Student: The target is the Dictyostelium discoideum Rho GTPase-activating protein gacY: APLEDVINRPDNPGEIPVLFEKGIAYLSRRGLQVEGLFRLSGANSQIKSLRQGFDQGEDVDLEDVEDVHTVAGLLKLYLRELPSPLFPFDLYSSFIEISKGEQTKPQKVESLKLLLSLLPPANKALSKHLFKFLGKVIENSSVNKMNSVNLSIVFAPNLLKDKEGNVMDAVADAQFVNQVVQLILDNINILF

The starting antibody Fv, numbered sequentially along each chain, is: VH: QVQLVQSGAEVKKPGSSVKVSCKASGGTFSDYAMNWVRQAPGQGLEWIGQIIPIFGTANYNAKFQGRVTITVDKSTTTAYMELSSLRSEDTAVYFCARGPYYDFWSGPFDYWGQGTTVTVSS VL: DIQMTQSPSSLSASVGDRVTITCKASQDISSYVAWYQQKPGKAPKFLIYAASSLQSGVPDRFSGSGSGTDFTLTISSLQPEDFATYFCQQYDSYPYTFGQGTKLEIK

Backbone model:
Amino acid sequence: APLEDVINRPDNPGEIPVLFEKGIAYLSRRGLQVEGLFRLSGANSQIKSLRQGFDQGEDVDLEDVEDVHTVAGLLKLYLRELPSPLFPFDLYSSFIEISKGEQTKPQKVESLKLLLSLLPPANKALSKHLFKFLGKVIENSSVNKMNSVNLSIVFAPNLLKDKEGNVMDAVADAQFVNQVVQLILDNINILF
Amino acid sequence: QVQLVQSGAEVKKPGSSVKVSCKASGGTFSDYAMNWVRQAPGQGLEWIGQIIPIFGTANYNAKFQGRVTITVDKSTTTAYMELSSLRSEDTAVYFCARGPYYDFWSGPFDYWGQGTTVTVSS
Amino acid sequence: DIQMTQSPSSLSASVGDRVTITCKASQDISSYVAWYQQKPGKAPKFLIYAASSLQSGVPDRFSGSGSGTDFTLTISSLQPEDFATYFCQQYDSYPYTFGQGTKLEIK
């Protein structure tokens, strides 16, 4: 379901999907010191089952989940399966042009600030919550081994994609997609 | 057109180490995990571990933890598996096999190397 | 670790026969099962993923079914090239594990 529809459901009281709210809360308590967070995967069947529970409006309790990687996988799966990516199709080329451009990093950050301000309200809210949490993951990277480079590789394909993309275009753009997400990750305090 | 070519057969003594190579060609090396699977004579298949080249980190079957090291050289698109403290029960054919790293879509191992026979005998 | 148990361990059949091979997981793995064919001295050949999805280039006489813990590979009309050993594999969670194999022999 589209992100805007999810946040407007009666069983979703906050400004972000309850799946994300509960997932971030879980990972904040249990995940920040776990090696390979977001890089390693939990059981696919458990991730699918949890996703279905949230999709059906069930009161899913993540506290029963023993494997941290299952909850991390759940968050990635949600982002991947959004009908329109968190960074919408209409803005894809704008994000890529920032990455490809010859501006200085401070100038690119200013362009990103403007571009992120154009996100729809639901996308903006989810982006803020997600990236503030990812900032905490990076702060713990000496233990969890997940720095901004590693997280950009994991999250970039889940955050933005070309609506008309073919395989050859996606390969050609991959480095720029990763780079712009890394730039966001390196500047979370400024951008959010 | 993806091709995985492994190094040749090895005969080893107990207590020594073996390092098997697997060169990938004809595809995108960084988008996949390289897995190592072994097959003892007349036996089934056993997953040893994988490396995800874009991260450069390996995941191991706990059975082999402490004895196995999986590495990659991205410049030559070659993966390596080194097994130490060899025993006679390590005698097997060792395969490299490509598959998606464990994320959302799991394909199984879609391309396999030809196998490398490792014989451990006194 | 998730155990994958195949049955039968071997069977004999004639060209044209319909053959089924089963695979049972020690816990619910949804549909995260693959099937492979292996001939003597060769690497396994990938046939089926997601329990029932046929890999490109695999003849349509091969089919897979199942969800949860019980899975089946079916060959609807055996051909001479189908005599081999067949393995199931779970890729639900680490470590990935395989069934012990089913050897399909010509009668």

How does it sit?

Tutor: All structures and outcomes here are computed, not measured. VH I54 and F55 lie against target I153, with F55 also reaching R39, N150 and V154. VH D103 forms a salt bridge with target K76, and VH F104 rests on target K76, L77, R80 and N158. VL D92 hydrogen-bonds to target N44 and S45.

Student: How does VL S30D compare with the start in affinity?

Tutor: Its predicted affinity is a close match. The aspartate keeps the contact with target S45 and adds a salt bridge to K48, but that brings no clear benefit, so serine stays.

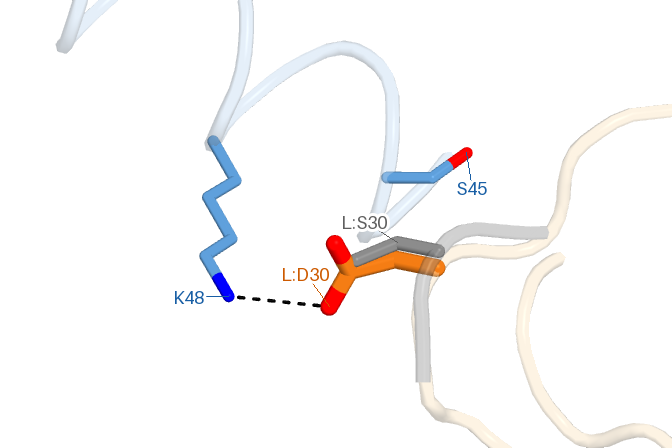
VL S30D beside target S45 and K48, with the old side chain gray, the new one orange and target residues blue. Dashes in these pictures mark polar contacts in a single prediction; the text goes by what most predictions agree on, which may be fewer bonds.

Student: Could VH F104W give a tighter hold?

Tutor: No, a looser hold is predicted. Tryptophan still meets target L77 and R80 but loses K76 and N158, suggesting the larger ring fits less well. It is dropped.

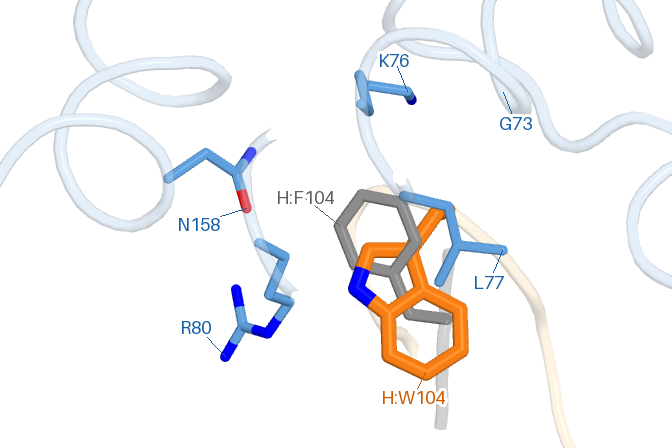
VH F104W with target K76, L77, R80 and N158.

Student: After VH I52Y + VH P108Y, how well does it bind?

Tutor: It is expected to bind far less well. Neither original residue steadily touches the target, and the mutant cannot be placed reliably, so contacts offer no explanation. Both mutations are discarded.

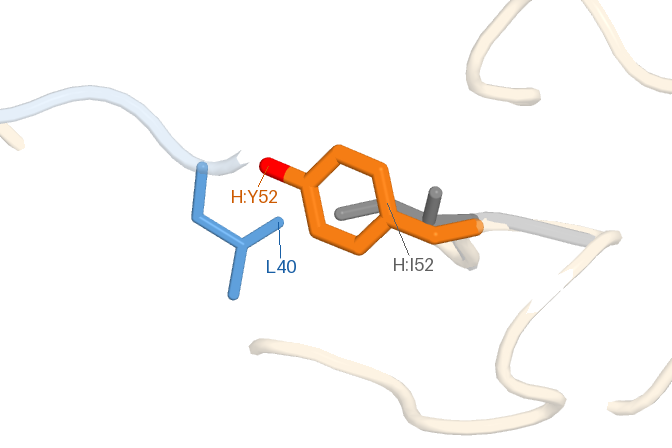
VH I52Y near target L40, with the old binder laid onto the new pose.

Student: Does VH G27Y + VH D31Y + VH T57E + VL S31D improve complementarity?

Tutor: Yes, predicted binding improves greatly, making this the best design so far. VH Y31 covers target V171 and A174, a nonpolar patch the aspartate never steadily engaged. VL D31 turns a glancing contact with target K48 into a salt bridge. VH E57 stays against target R39 but loses threonine's hydrogen bond, and VH Y27 makes no lasting contact. Elsewhere, VH Y102 gains packing and a hydrogen bond to the backbone of target I153. The new packing and charge pairing plausibly help, but no single mutation can take the credit.

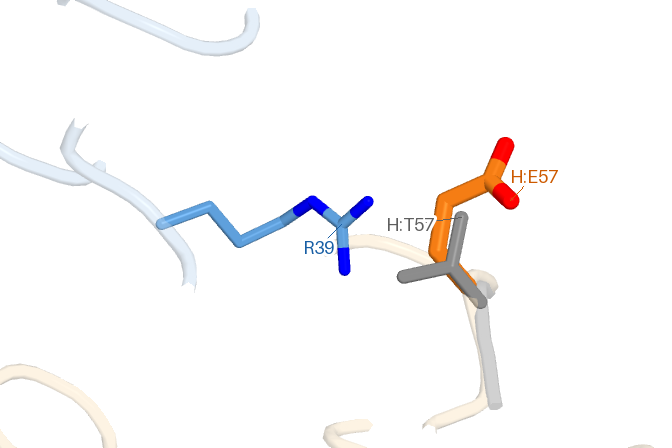
VH T57E beside target R39.

Student: How does VH Y101F + VH F104L + VL I29D + VL D92L compare with that design?

Tutor: It falls far short in predicted affinity and is rejected. Beforehand, VH Y101 touches target V171, VH F104 meets target L77 and R80, and VL I29 grazes target S45. Leucine cannot reproduce VL D92's side-chain hydrogen bonds to target N44 and S45. That could be costly, but with four mutations and no dependable pose, the cause stays open.

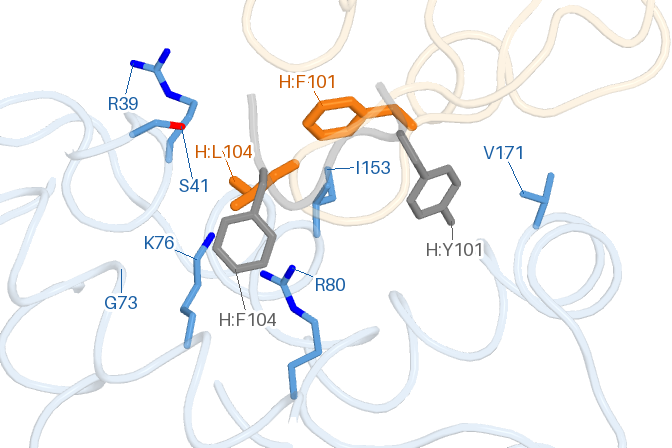
VH F104L + VH Y101F with target K76, R80, I153 and V171.

Student: Could VH F104T + VL L54R + VL S93R tighten the hold?

Tutor: No, the modelled hold stays similar, so the set is not adopted. VH T104 gives up the ring's packing on target L77 and only brushes R80. VL R93 keeps the contact with target A43 and adds a hydrogen bond to S45, while VL R54 has no steady contact. Losses and gains may cancel.

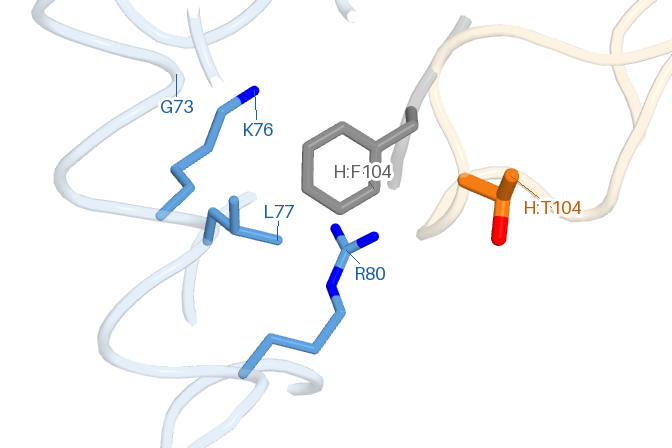
VH F104T with target G73, K76, L77 and R80.

Student: After VH Y102V + VH W105Y + VL I29Q, how well does it bind?

Tutor: Probably less well, by the prediction, so none is kept. VH V102 still touches target I153 but loses the hydrogen bond to its backbone and the packing on P157. VH Y105 gains contacts with target G73, K76 and L77, where tryptophan only skimmed S41. VL Q29, like isoleucine, grazes target S45. Losing the reach of VH Y102 may outweigh the gains.

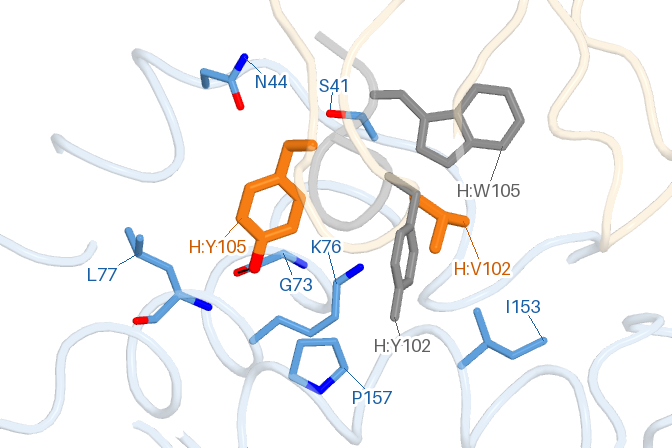
VH W105Y + VH Y102V with target G73, K76, L77, I153 and P157.

Student: Does VH A33Y + VH F104T + VL L54R + VL S93R improve the fit?

Tutor: Yes, computed binding improves, and this becomes the best design so far. Again VH T104 only brushes target R80, and VL R93 hydrogen-bonds to target S45. VH A33Y is the sole difference from the earlier neutral trio, so it accounts for the gain in this setting. Neither alanine nor tyrosine steadily contacts the target there, so the effect may be indirect, perhaps through loop support.

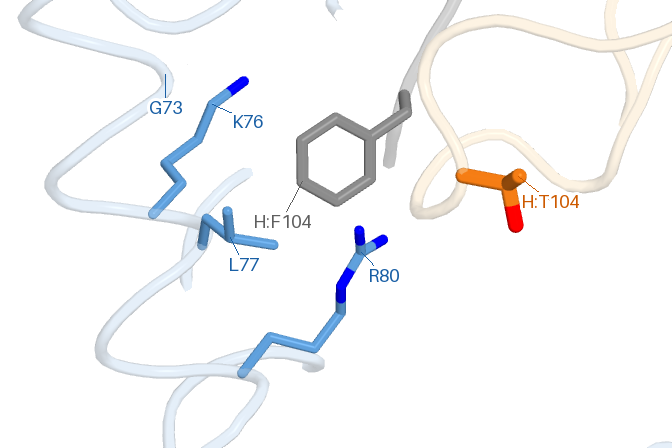
VH F104T near target K76, L77 and R80.

Student: How does VH Y102L + VL R93M measure up in affinity?

Tutor: It is predicted to fall short, and is set aside. VH L102 retains target I153 packing but loses P157 and the backbone hydrogen bond, just as valine did. VL M93 stays on target A43 without bonding to S45. Both mutations remove polar groups, and either could be responsible.

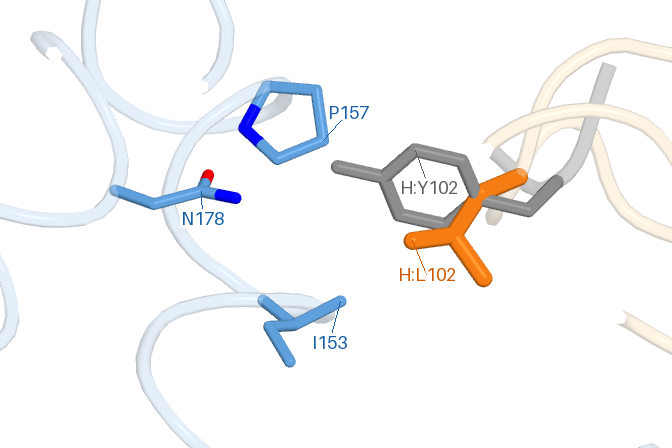
VH Y102L with target I153, P157 and N178.

Student: Could VH F55L + VH W105D strengthen the grip?

Tutor: No, the predicted grip is similar, and neither is carried forward. VH L55 loses target V154 but keeps R39, N150 and I153. VH W105 by now lies across target K76, L77 and R80; aspartate trades that for a salt bridge to K76 and a backbone hydrogen bond to S41. Charge pairing may compensate for lost packing.

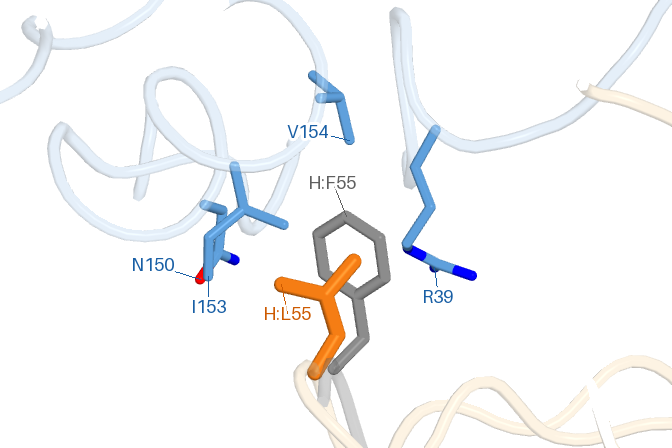
VH F55L with target R39, N150, I153 and V154.

Student: After VH Y33A + VH I52Y, how well does it bind?

Tutor: Probably slightly better, according to the prediction, making it the best design so far. Neither position steadily touches the target, before or after. VH N59 gains packing on target L40 while a few other contacts disappear, so the small gain has no clear explanation. VH I52Y is evidently tolerated here, unlike in its earlier combination with VH P108Y.

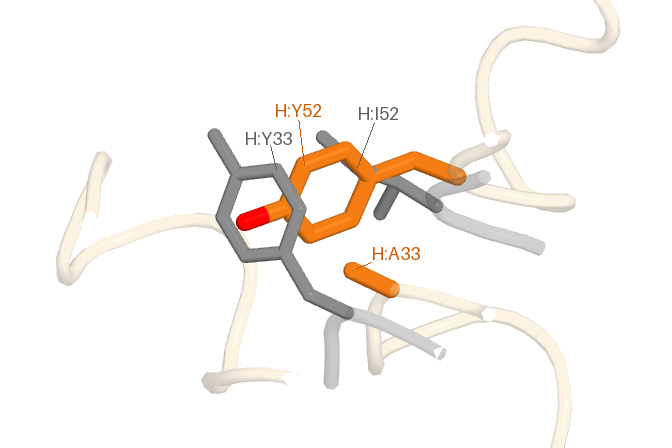
VH Y33A + VH I52Y, with no target residue close enough to draw.

Student: Does VH Q50Y + VH T104Y + VH W105H improve complementarity?

Tutor: No, predicted binding is essentially unchanged, so the design stays put. VH Y50 just reaches target L40, and VH Y104 rests more fully on target R80 than threonine does. VH H105 keeps target S41 and K76 but exchanges L77 and R80 for G73. Packing seems merely redistributed.

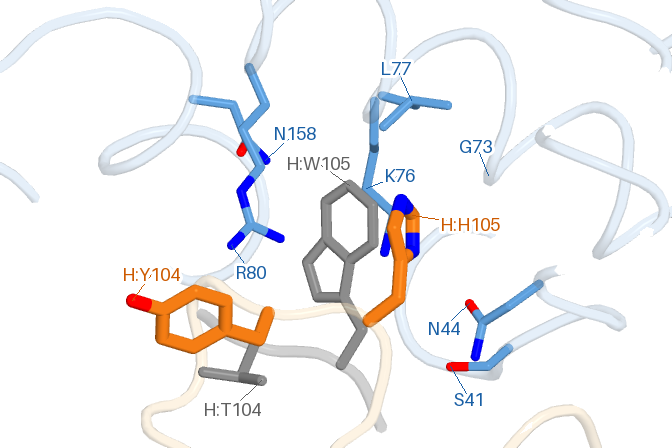
VH W105H + VH T104Y with target S41, G73, K76, L77 and R80.

Student: How does VH W105D alone compare with the best design so far?

Tutor: It matches closely in computed affinity, and tryptophan stays. The backbone hydrogen bond to target S41 survives, while salt bridges to K76 and R80 replace packing on K76, L77 and R80. Lysine and arginine have nonpolar stems and charged tips, which may be why either a ring or an acid suits them.

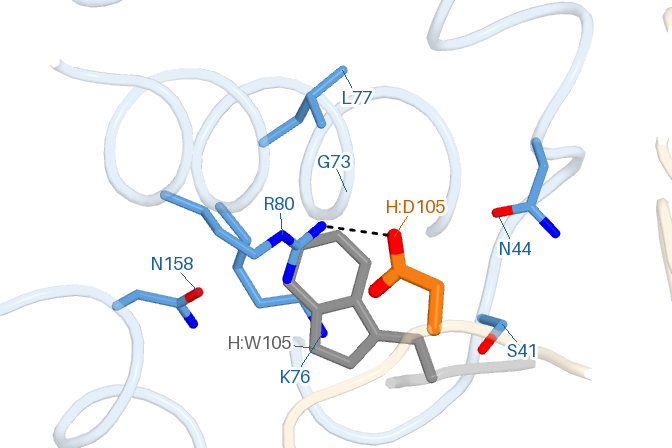
VH W105D with target S41, K76, L77 and R80.

Student: Could VH T104Y + VL Y91S give a tighter hold?

Tutor: No, the expected hold stays similar, and neither is kept. VH Y104 settles on target R80, but VH W105 loses its own contact there. VL S91 preserves the hydrogen bond to target N44, which uses the binder's backbone and so presumably needs no ring.

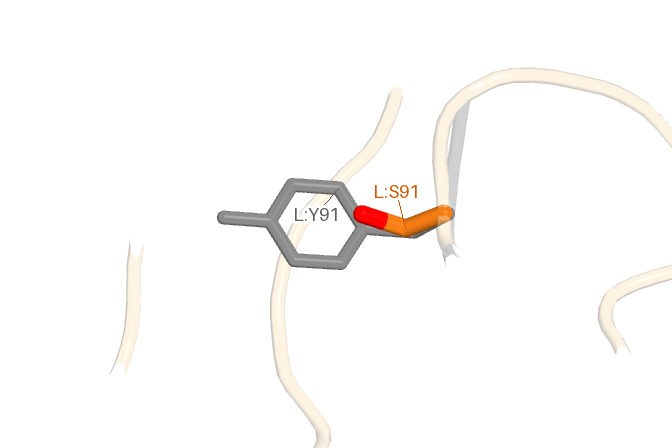
VL Y91S, with no target residue close enough to draw.

Student: Which design is best overall?

Tutor: The one carrying VH G27Y + D31Y + I52Y + T57E + F104T and VL S31D + L54R + S93R. Its interface is confidently modelled, and it is predicted to bind far better than the start: VH: QVQLVQSGAEVKKPGSSVKVSCKASGYTFSYYAMNWVRQAPGQGLEWIGQIYPIFGEANYNAKFQGRVTITVDKSTTTAYMELSSLRSEDTAVYFCARGPYYDTWSGPFDYWGQGTTVTVSS VL: DIQMTQSPSSLSASVGDRVTITCKASQDISDYVAWYQQKPGKAPKFLIYAASSRQSGVPDRFSGSGSGTDFTLTISSLQPEDFATYFCQQYDRYPYTFGQGTKLEIK

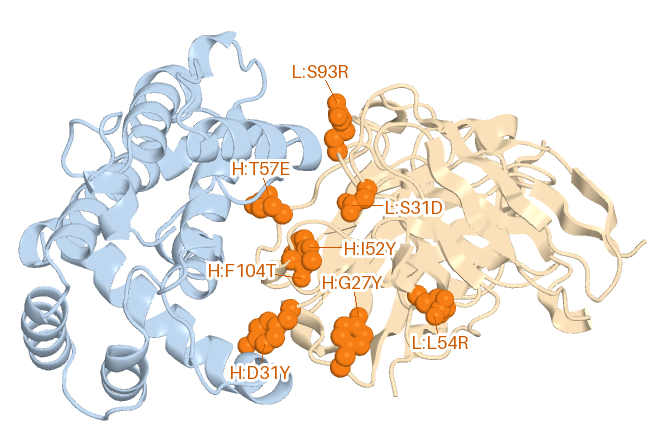
The final complex, target pale blue and binder pale orange, with side chains that differ from the start as orange spheres.

Student: What does this target want from a binder?

Tutor: The predictions favor tyrosine at VH 31 over target V171 and A174, and an acid at VL 31 near target K48, though these arrive together and that salt bridge is absent from the final model. They favor nonpolar VH 54 and 55 around target I153, with tyrosine at VH 102, which ends up packing there and hydrogen-bonding to target N178. At target N44 and S45, the favored designs keep VL D92's hydrogen bonds, with VL R93 alongside. The basic target K76 and R80 patch accepts a ring or an acid at VH 105, and threonine suffices at VH 104.

They disfavor tryptophan at VH 104, and combinations that make VH 102 aliphatic or replace VL D92 or VH P108. An added salt bridge alone does not assure better predicted binding.